# Editing a helical minibinder against a methylamine utilization protein

The target is a methylamine utilization protein from Colwelliaceae, possibly one domain of it: MRYLCLKVLTFFCMSYGAFAADITVKVLDKNNKPLADMVVYLESKANISLPLNENIVEVGQFDRSFTPYISVMQLGNKVNFKNKDDITHHIYSPIGENKFSYKISAGQSQIKSDFEQAGEVAMGCNIHDWMSGYLLIVDTPIFGKTDKKGQLNLTVQHSGEYKLVVWHPQLDALDNRFYQQVQLSEDKTITVKLDNKILKISEQKNEEDFDFLSDY

The starting binder, an 89-residue minibinder: MKIFDKIDDSKKKEEYREEKKGQNMFIQNLLRRYIRKLKRKLKLLEKLYKKAKKKGDKKKAKKIKKLIKEVKEQIKQLKEQLKQLKKQQ

Modelled complex:
Amino acid sequence: MRYLCLKVLTFFCMSYGAFAADITVKVLDKNNKPLADMVVYLESKANISLPLNENIVEVGQFDRSFTPYISVMQLGNKVNFKNKDDITHHIYSPIGENKFSYKISAGQSQIKSDFEQAGEVAMGCNIHDWMSGYLLIVDTPIFGKTDKKGQLNLTVQHSGEYKLVVWHPQLDALDNRFYQQVQLSEDKTITVKLDNKILKISEQKNEEDFDFLSDY
Amino acid sequence: MKIFDKIDDSKKKEEYREEKKGQNMFIQNLLRRYIRKLKRKLKLLEKLYKKAKKKGDKKKAKKIKKLIKEVKEQIKQLKEQLKQLKKQQ
Repeated sequence: MRYLCLKVLTFFCMSYGAFAADITVKVLDKNNKPLADMVVYLESKANISLPLNENIVEVGQFDRSFTPYISVMQLGNKVNFKNKDDITHHIYSPIGENKFSYKISAGQSQIKSDFEQAGEVAMGCNIHDWMSGYLLIVDTPIFGKTDKKGQLNLTVQHSGEYKLVVWHPQLDALDNRFYQQVQLSEDKTITVKLDNKILKISEQKNEEDFDFLSDY
Repeated sequence: MKIFDKIDDSKKKEEYREEKKGQNMFIQNLLRRYIRKLKRKLKLLEKLYKKAKKKGDKKKAKKIKKLIKEVKEQIKQLKEQLKQLKKQQ
């Protein structure tokens, strides 16, 4: 009777290895103001093969802009480019391993399913020479964007050490990224306070400002 | 018919030219962004170089100095590409 109870307990204890933890991430600037639209993703340091969560990410073109401005997806997923304007858009990413060029008539769509590498995909449109959008491709199913309160909830299926990464295309930091090692073994709130600013789009487009900086 | 064909060809050339201008400006903005990224990397490497020199770590300082040279060359190459694209406008 004692040994039978121990065997039953051992069997149930082995099944509790199905760990899950809810991680709340808060991203703040140096003045403790919340930062929206920050991409946060978690990279495991263990040799864990995380599954592909099949998804189709929608990236719209409306009012001659990409909507949303920043999208994030897991490598292996698809993007549906939707033209929500009443004119034809020619959208493109002409550099890197994830190049594309599509002509999309008003109200039509184009699916891209053959992204080859993780990394950023900078996107442009033929209507405006400075129109841009970004798709970040991550090699993890554990990612999202912060909301208007600078918050994001993530679920982690495996306990262990992770690298938390915050990315934004205008983050004034090396590789537009902030990195933090975190140990995830239970539900947790992680507050990231960025000392780096988010650069304005005009600072990136001004050729006169670039000429001033040309002595590098 | 002849006149109509002339007008239609002129429109196609104008559309193609505007499309190439858009792509050119997009690539220029990407190059400016990449140059900015490399300048940040250079500032970090210069910081690390000073730290290694202060600690007397000659092997680390030599490695960092090599990386600084490579980043400076990458910036130079990207600035030249940007200059060429500005000429094509």

None of these proteins has been made or tested; every structure and every effect on binding described here is a computed prediction.

## K39->Q

This variant replaces K39, in the binder's first helix, with glutamine. It is computed to be neither favorable nor unfavorable to any clear degree, so the working design stays as it is. The model has no trustworthy docked arrangement for the starting binder, so there are no reliable old contacts to compare. In the variant, Q39 holds no lasting contact with the target. Glutamine removes a positive charge, but nothing here shows that charge at work.

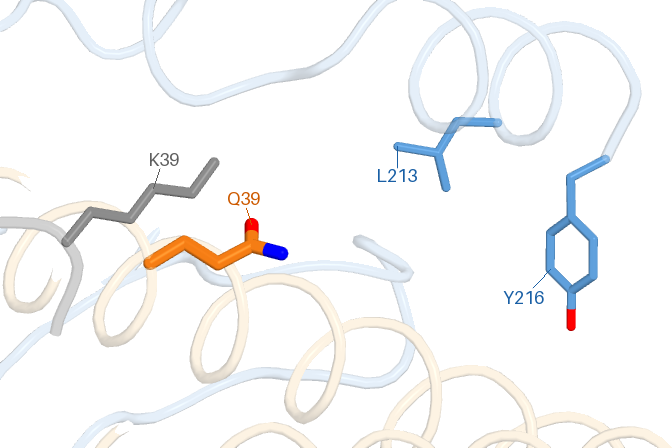
Close-up of K39->Q near target residues L213 and Y216, with the old side chain gray, the new one orange and the target's residues blue. Only one of the repeated predictions is pictured each time, with dashes for its possible hydrogen bonds; the discussion ignores those that don't recur across predictions.

## R33->F, I35->F and K39->W

Three edits on the first helix are made together, each installing a large aromatic side chain. The variant is expected to bind about as well as the working design, and it is not carried forward. Neither protein has a dependable predicted pose, so the contacts cannot say what F33, F35 or W39 does. Aromatic bulk can bury well against a greasy surface, but adding it does not by itself define a binding mode.

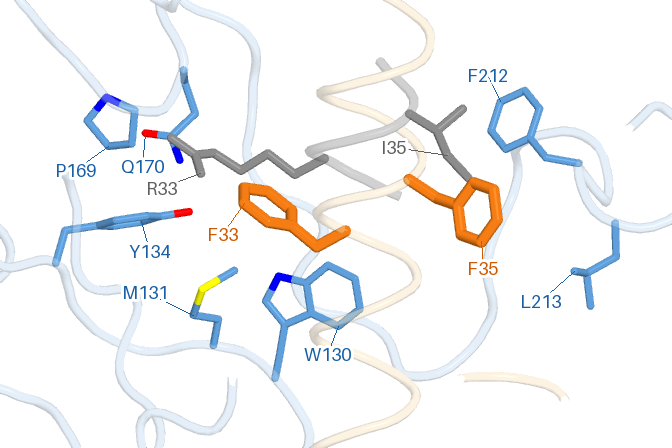
Close-up of R33->F and I35->F with target residues W130, M131, Y134, P169, Q170, F212 and L213.

## L31->A

Here a single leucine in the first helix, L31, is trimmed to alanine. The variant is expected to be a much stronger binder, and it becomes the working design. A31 itself has no lasting contact with the target, so the gain does not come from a new touch at this position. One possible inference is that the smaller side chain removes bulk that hindered docking, but the contacts do not establish this.

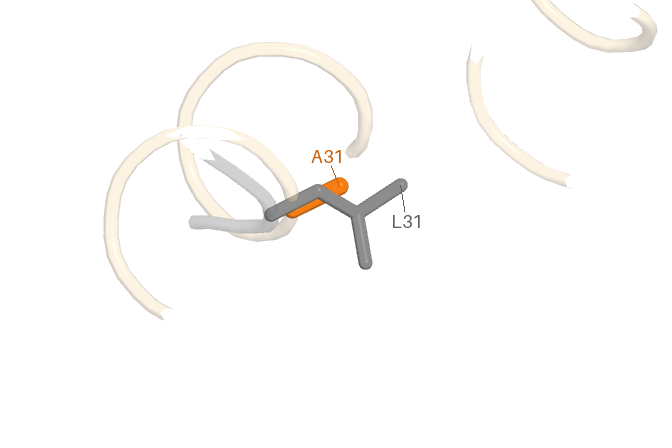
Close-up of L31->A, where no target residue is close enough to be drawn.

## K21->R

This edit exchanges one positively charged residue of the first helix, K21, for another. It is expected to hurt, and the working design keeps its lysine. Neither K21 nor R21 holds a steady contact with the target. The one recorded loss is farther along the helix, where the binder's R40 no longer rests against the target's A173. Since the charge is conserved, the contacts leave the reason open.

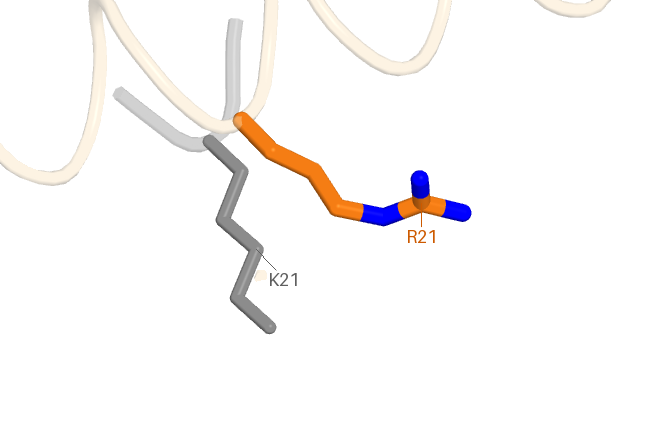
Close-up of K21->R, where no target residue is close enough to be drawn.

## R32->H

R32, also in the first helix, becomes histidine. The change is computed to be highly unfavorable and is dropped. In the working design R32 only grazes the target's F210; with H32, the model loses confidence in the whole docked arrangement. Histidine is shorter than arginine and often uncharged, which may suit a neighborhood containing the acidic E207 less well. Still, so faint an original contact does not explain so large a drop.

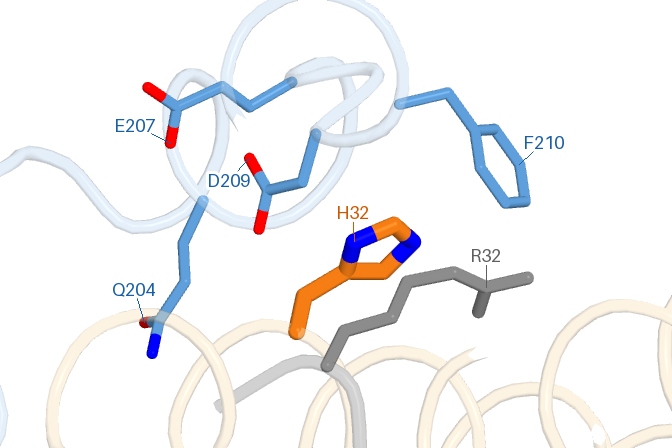
Close-up of R32->H with target residues Q204, E207, D209 and F210.

## I7->F, K21->R and G22->I

Three first-helix edits are combined: a larger greasy residue at 7, arginine at 21 and isoleucine in place of glycine at 22. Together they are expected to help, and all three enter the working design.

The visible change is at position 22. G22 only brushes Y92, I127 and H128 of the target, whereas I22 lies firmly against N126, I127, H128 and D129. Nearby, the binder's E19 gains contact with N126, and F26 gains contact with D129 plus a hydrogen bond between the two backbones, while giving up A122. F7 and R21 hold no steady contact.

Isoleucine supplies a side chain that glycine lacks, a plausible source of the added packing. The edits were not separated, however, so the credit remains shared, even though K21->R alone was unfavorable in the earlier background.

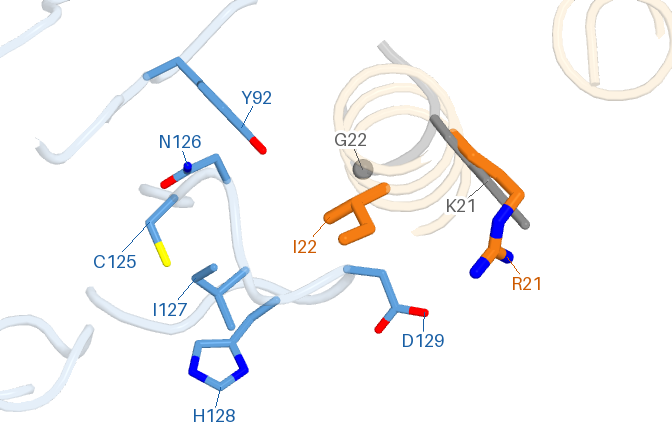
Close-up of G22->I and K21->R with target residues Y92, C125, N126, I127, H128 and D129.

## R33->K

This variant changes R33 to lysine, keeping the positive charge. It is expected to be a far weaker binder, so R33 stays. In the working design, R33 forms a salt bridge with the target's E120, on a strand, and its side chain hydrogen-bonds to N176 and to the backbone of P169, both in loops. It also lies against M131, Y134 and P169. With K33, no reliable pose remains. Lysine can pair with an acid but has fewer hydrogen-bonding groups than arginine, suggesting that charge alone is not enough here.

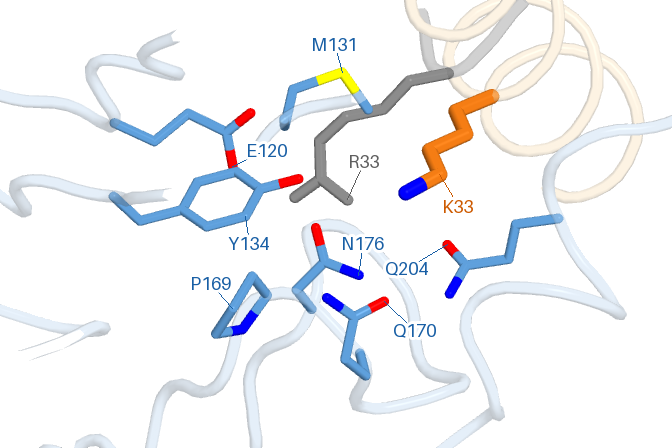
Close-up of R33->K, with the variant laid onto the earlier design's pose, and target residues E120, M131, Y134, P169, Q170, N176 and Q204.

## M25->Y

M25, on the first helix, becomes tyrosine. The edit is computed to be strongly unfavorable, and methionine is retained. M25 rests against the target's D129; Y25 keeps that contact and adds a hydrogen bond to the same residue. Yet the binder moves on the target. F26 gains C125, N126 and H128, while E19 loses N126 and I22 loses both I127 and H128. A plausible reading is that the bulkier tyrosine disturbs the neighboring fit, so one extra polar contact does not pay for the rearrangement.

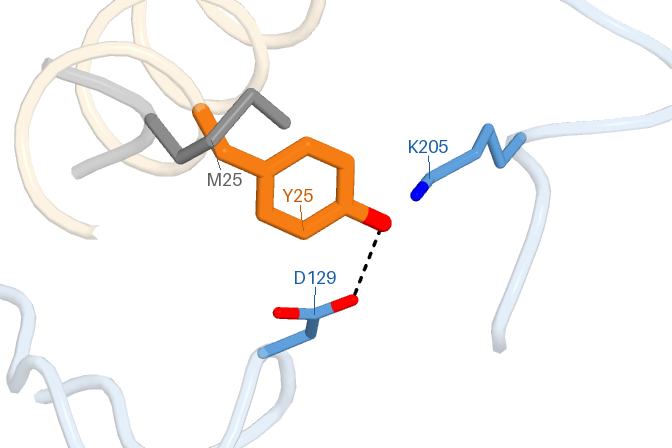
Close-up of M25->Y, with the old binder laid onto the new pose, and target residues D129 and K205.

## N29->A, R36->K and K51->E

Three edits on the first helix are tested together: N29 loses its polar side chain, R36 becomes lysine and K51 reverses its charge. The combination is expected to hurt badly and is set aside.

N29's side chain hydrogen-bonds to the backbone of D129; A29 merely grazes that residue. R36 both touches and hydrogen-bonds to Q204, whereas K36 touches E207 instead. Position 51 has no steady contact in either version. The docked position also moves, costing E19 its contact with N126 and I22 its contacts with I127 and H128. Alanine cannot replace the asparagine's side-chain hydrogen bond, which may contribute, but this variant cannot divide the blame.

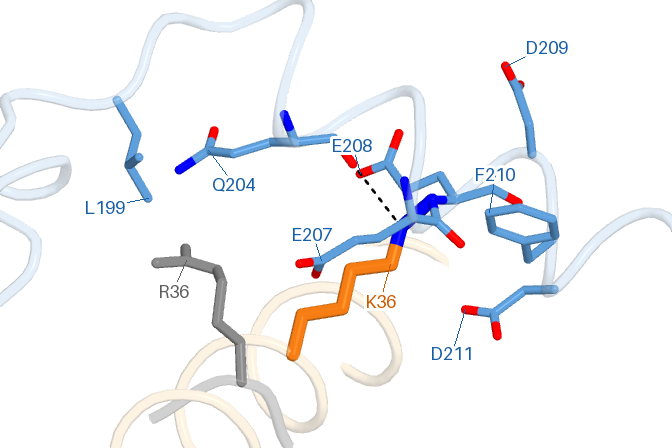
Close-up of R36->K with target residues L199, Q204, E207, E208, D209, F210 and D211.

## K43->I

Here K43, farther along the first helix, is changed to isoleucine. The variant is expected to be a weaker binder, and the lysine stays. K43 barely reaches the target's S214, and I43 has no steady contact at all. Elsewhere, R32 loses its contact with E207. Swapping a charged side chain for a greasy one that finds nothing to bury against offers no evident benefit, though the small contact changes only partly account for the result.

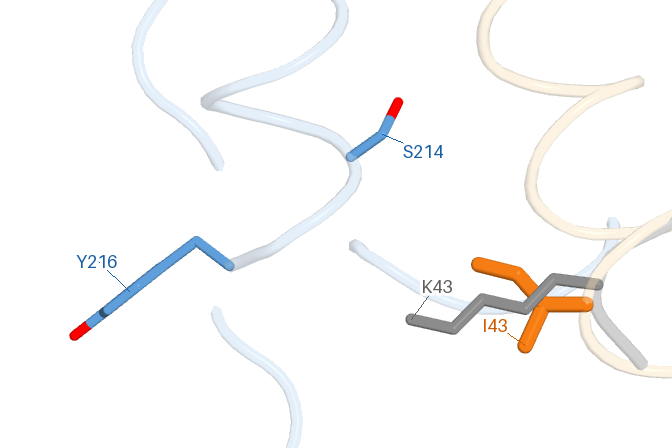
Close-up of K43->I with target residues S214 and Y216.

## F26->H, I35->L and K41->W

This variant makes three first-helix edits, changing an aromatic, a greasy and a charged residue. Together they are computed to be unfavorable, and none is kept.

F26 is surrounded by target residues Y92, P94, M123, G124, D129, W130 and M131, and shares a backbone-to-backbone hydrogen bond with D129. H26 instead touches Y92 and N126, with hydrogen bonds to Y92 and the backbone of C125. W41 adds contacts with D175 and N176 and a hydrogen bond to the backbone of A173, while keeping K41's contact with L174. I35 only grazes F210, and L35 has no steady contact.

The binder shifts, gaining contacts through L30, L44 and L45 but losing E19's contact with N126 and I22's with I127 and H128. Histidine is more polar than phenylalanine, so it may suit this largely greasy pocket less well; the other two edits could also matter.

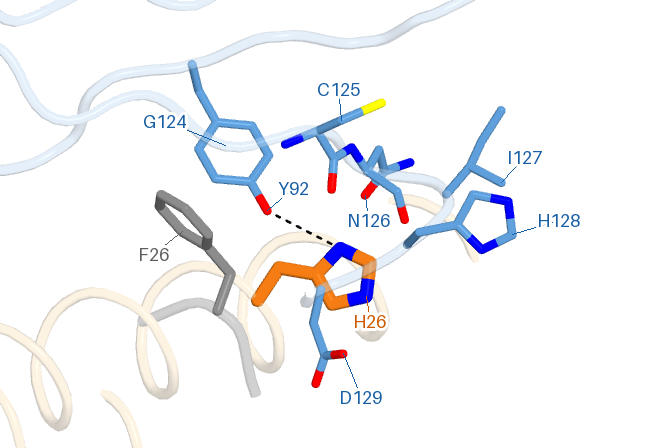
Close-up of F26->H with target residues Y92, G124, C125, N126, I127, H128 and D129.

## E19->F, R40->K and L82->E

Two edits fall on the first helix and one, L82->E, on the second. The set is expected to hurt, and the working design is unchanged. E19 touches N126, while F19 meets I95 and G96 in a different docked arrangement. R40 forms a salt bridge with the target's D172 and rests against D172 and A173; K40 holds no steady contact. Position 82 has none before or after. Losing a charge pair may be costly, but R40->K is not isolated from the other edits or the new pose.

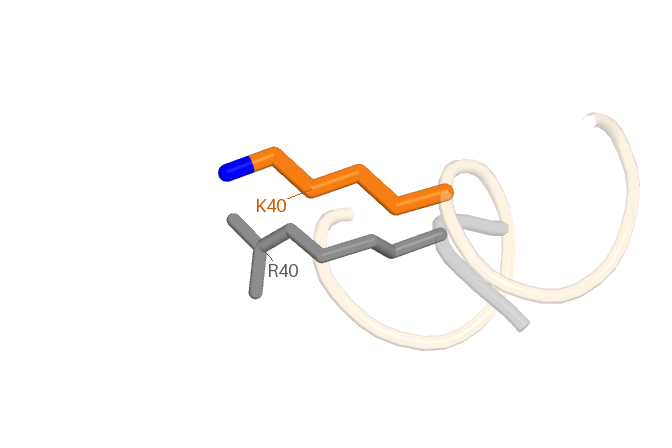
Close-up of R40->K, with the old binder laid onto the new pose, where no target residue is close enough to be drawn.

## K37->T

K37, on the first helix, is replaced by threonine. The variant is expected to be a far weaker binder, and K37 remains. The lysine forms a salt bridge with the target's E120 and a hydrogen bond to N176. With T37, the model has no arrangement it trusts. Threonine is shorter and uncharged, so it cannot restore the salt bridge, a likely contributor to the loss.

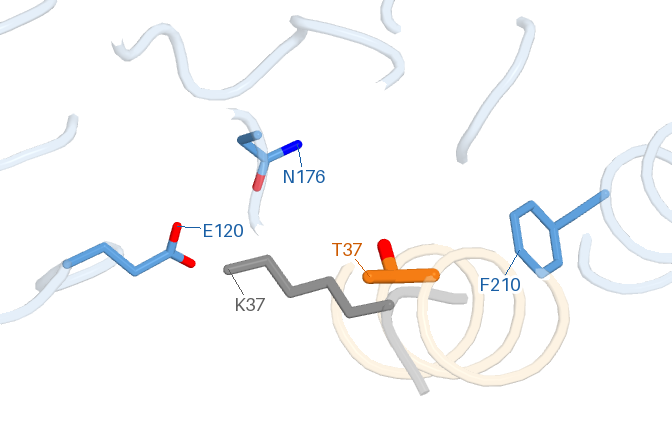
Close-up of K37->T, with the variant laid onto the earlier design's pose, and target residues E120, N176 and F210.

## I27->T

This edit changes I27, in the first helix, to the smaller and more polar threonine. It is computed to be favorable, and T27 joins the working design. I27 touches the target's P94; T27 touches both P94 and I95. Around it, L30 gains P94 and A122, and Y34 gains I95. There are costs too: F26 loses its backbone hydrogen bond with D129, R32 loses E207 and R33 loses P169 as a packing partner. The smaller side chain may let its neighbors contribute more, though the mixed changes do not prove it.

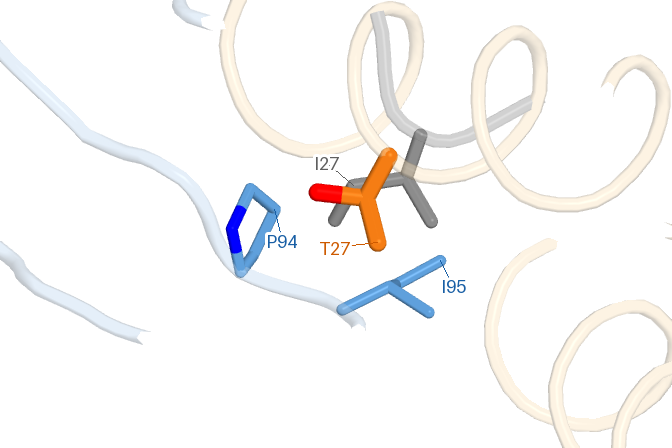
Close-up of I27->T with target residues P94 and I95.

## N29->A

N29->A is now tested alone. It is expected to hurt, so the asparagine stays. N29 touches W130 and its side chain hydrogen-bonds to the backbone of D129. A29 preserves only the W130 contact. I22 also loses I127 and H128, and F26 loses D129. The missing side-chain hydrogen bond is a reasonable explanation. The result also suggests that this edit could have contributed to the earlier triple variant's drop.

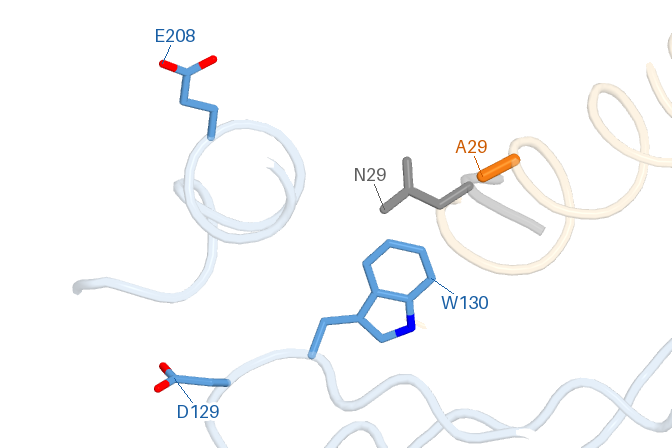
Close-up of N29->A with target residues D129, W130 and E208.

## Q23->F

Q23, on the first helix, becomes phenylalanine. The variant is expected to perform about the same, and it is not adopted. Q23 touches the target's Y92; F23 touches Y92 and P94, while R40 gains L174. An aromatic side chain can plausibly sit beside tyrosine and proline, but these extra contacts bring no clear predicted advantage.

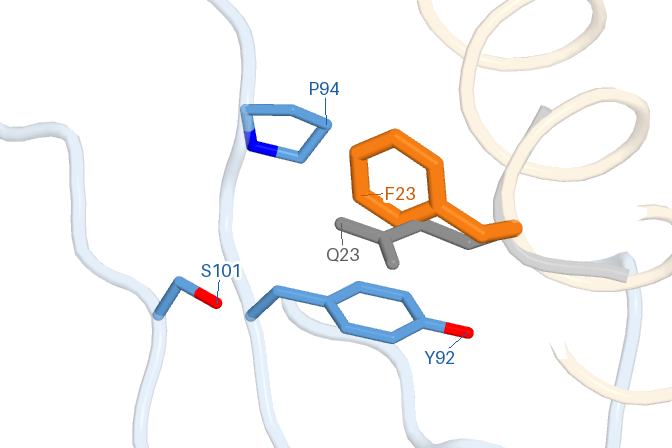
Close-up of Q23->F with target residues Y92, P94 and S101.

## Q23->V, R33->Q and R36->N

Three first-helix edits are combined, two of them removing positive charges. Together they are computed to be highly unfavorable, and the working design is retained.

V23 keeps Q23's contact with Y92. R33 loses its salt bridge with E120 and its hydrogen bonds to N176 and the P169 backbone; Q33 keeps only M131. R36 gives up a salt bridge with E207, and N36 rests on F210 instead. The binder moves, and new contacts from E19, K37 and K41 do not offset the predicted penalty. Loss of charge pairing is a likely factor, but the shares of R33 and R36 cannot be separated here.

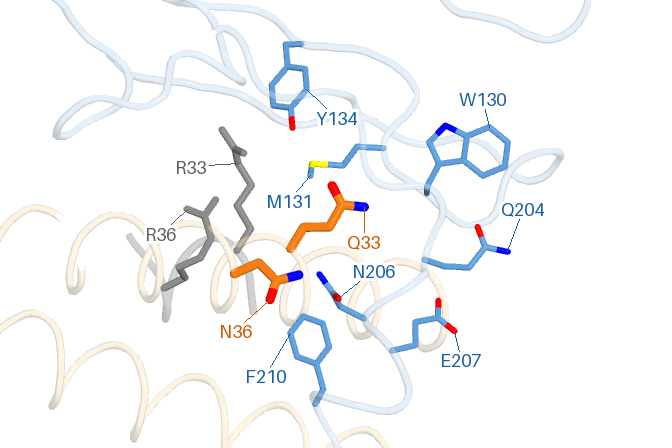
Close-up of R33->Q and R36->N with target residues W130, M131, Y134, Q204, N206, E207 and F210.

## The final design

The best design is the one carrying L31->A, I7->F, K21->R, G22->I and I27->T. It is expected to be a much stronger binder than the starting design, with a confidently predicted interface: MKIFDKFDDSKKKEEYREEKRIQNMFTQNLARRYIRKLKRKLKLLEKLYKKAKKKGDKKKAKKIKKLIKEVKEQIKQLKEQLKQLKKQQ

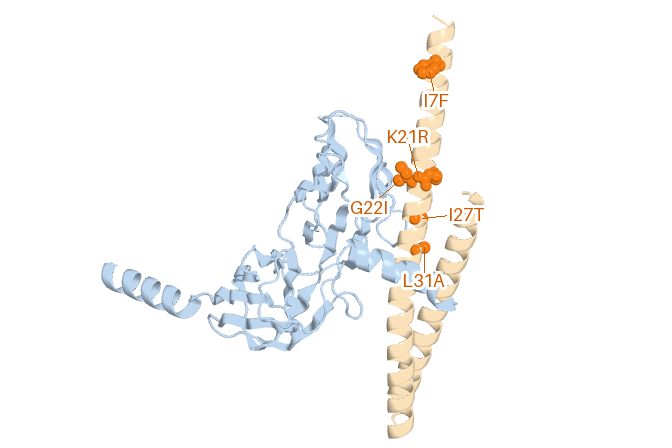
The whole final complex, with the target pale blue, the binder pale orange and the side chains that differ from the start shown as orange spheres.

## What this target wants from a binder

The predictions favor one helix that combines greasy packing with well-placed positive charge. At the center, R33 and K37 both pair with the target's E120 and hydrogen-bond to N176. Position 33 favors arginine specifically, since even lysine is predicted to fail; position 37 favors a long, positive side chain over threonine. R36 and R40 extend the pattern to E207 and D172, but their replacements were tested only alongside other edits, so their individual value is less certain.

Toward the start of the helix, the interface is greasier. I22 covers N126 through D129, F26 sits among Y92, M123, G124, D129 and M131, and L30 meets P94, I95, A122 and M131. The benefit of I22 and the need for phenylalanine at 26 are both inferred from combined edits. M25 is preferred to tyrosine, threonine at 27 to isoleucine, and asparagine at 29 to alanine, probably for its hydrogen bond to the D129 backbone. Position 23 tolerates glutamine or phenylalanine.

Contacts do not tell the whole story: alanine at 31 helps without touching the target, and R32 matters more than its faint contact suggests. The predictions advise against removing the positive charges facing E120, adding bulk at 25, or placing a greasy residue at 43. They also caution against judging an edit by a single new contact when the surrounding interface shifts.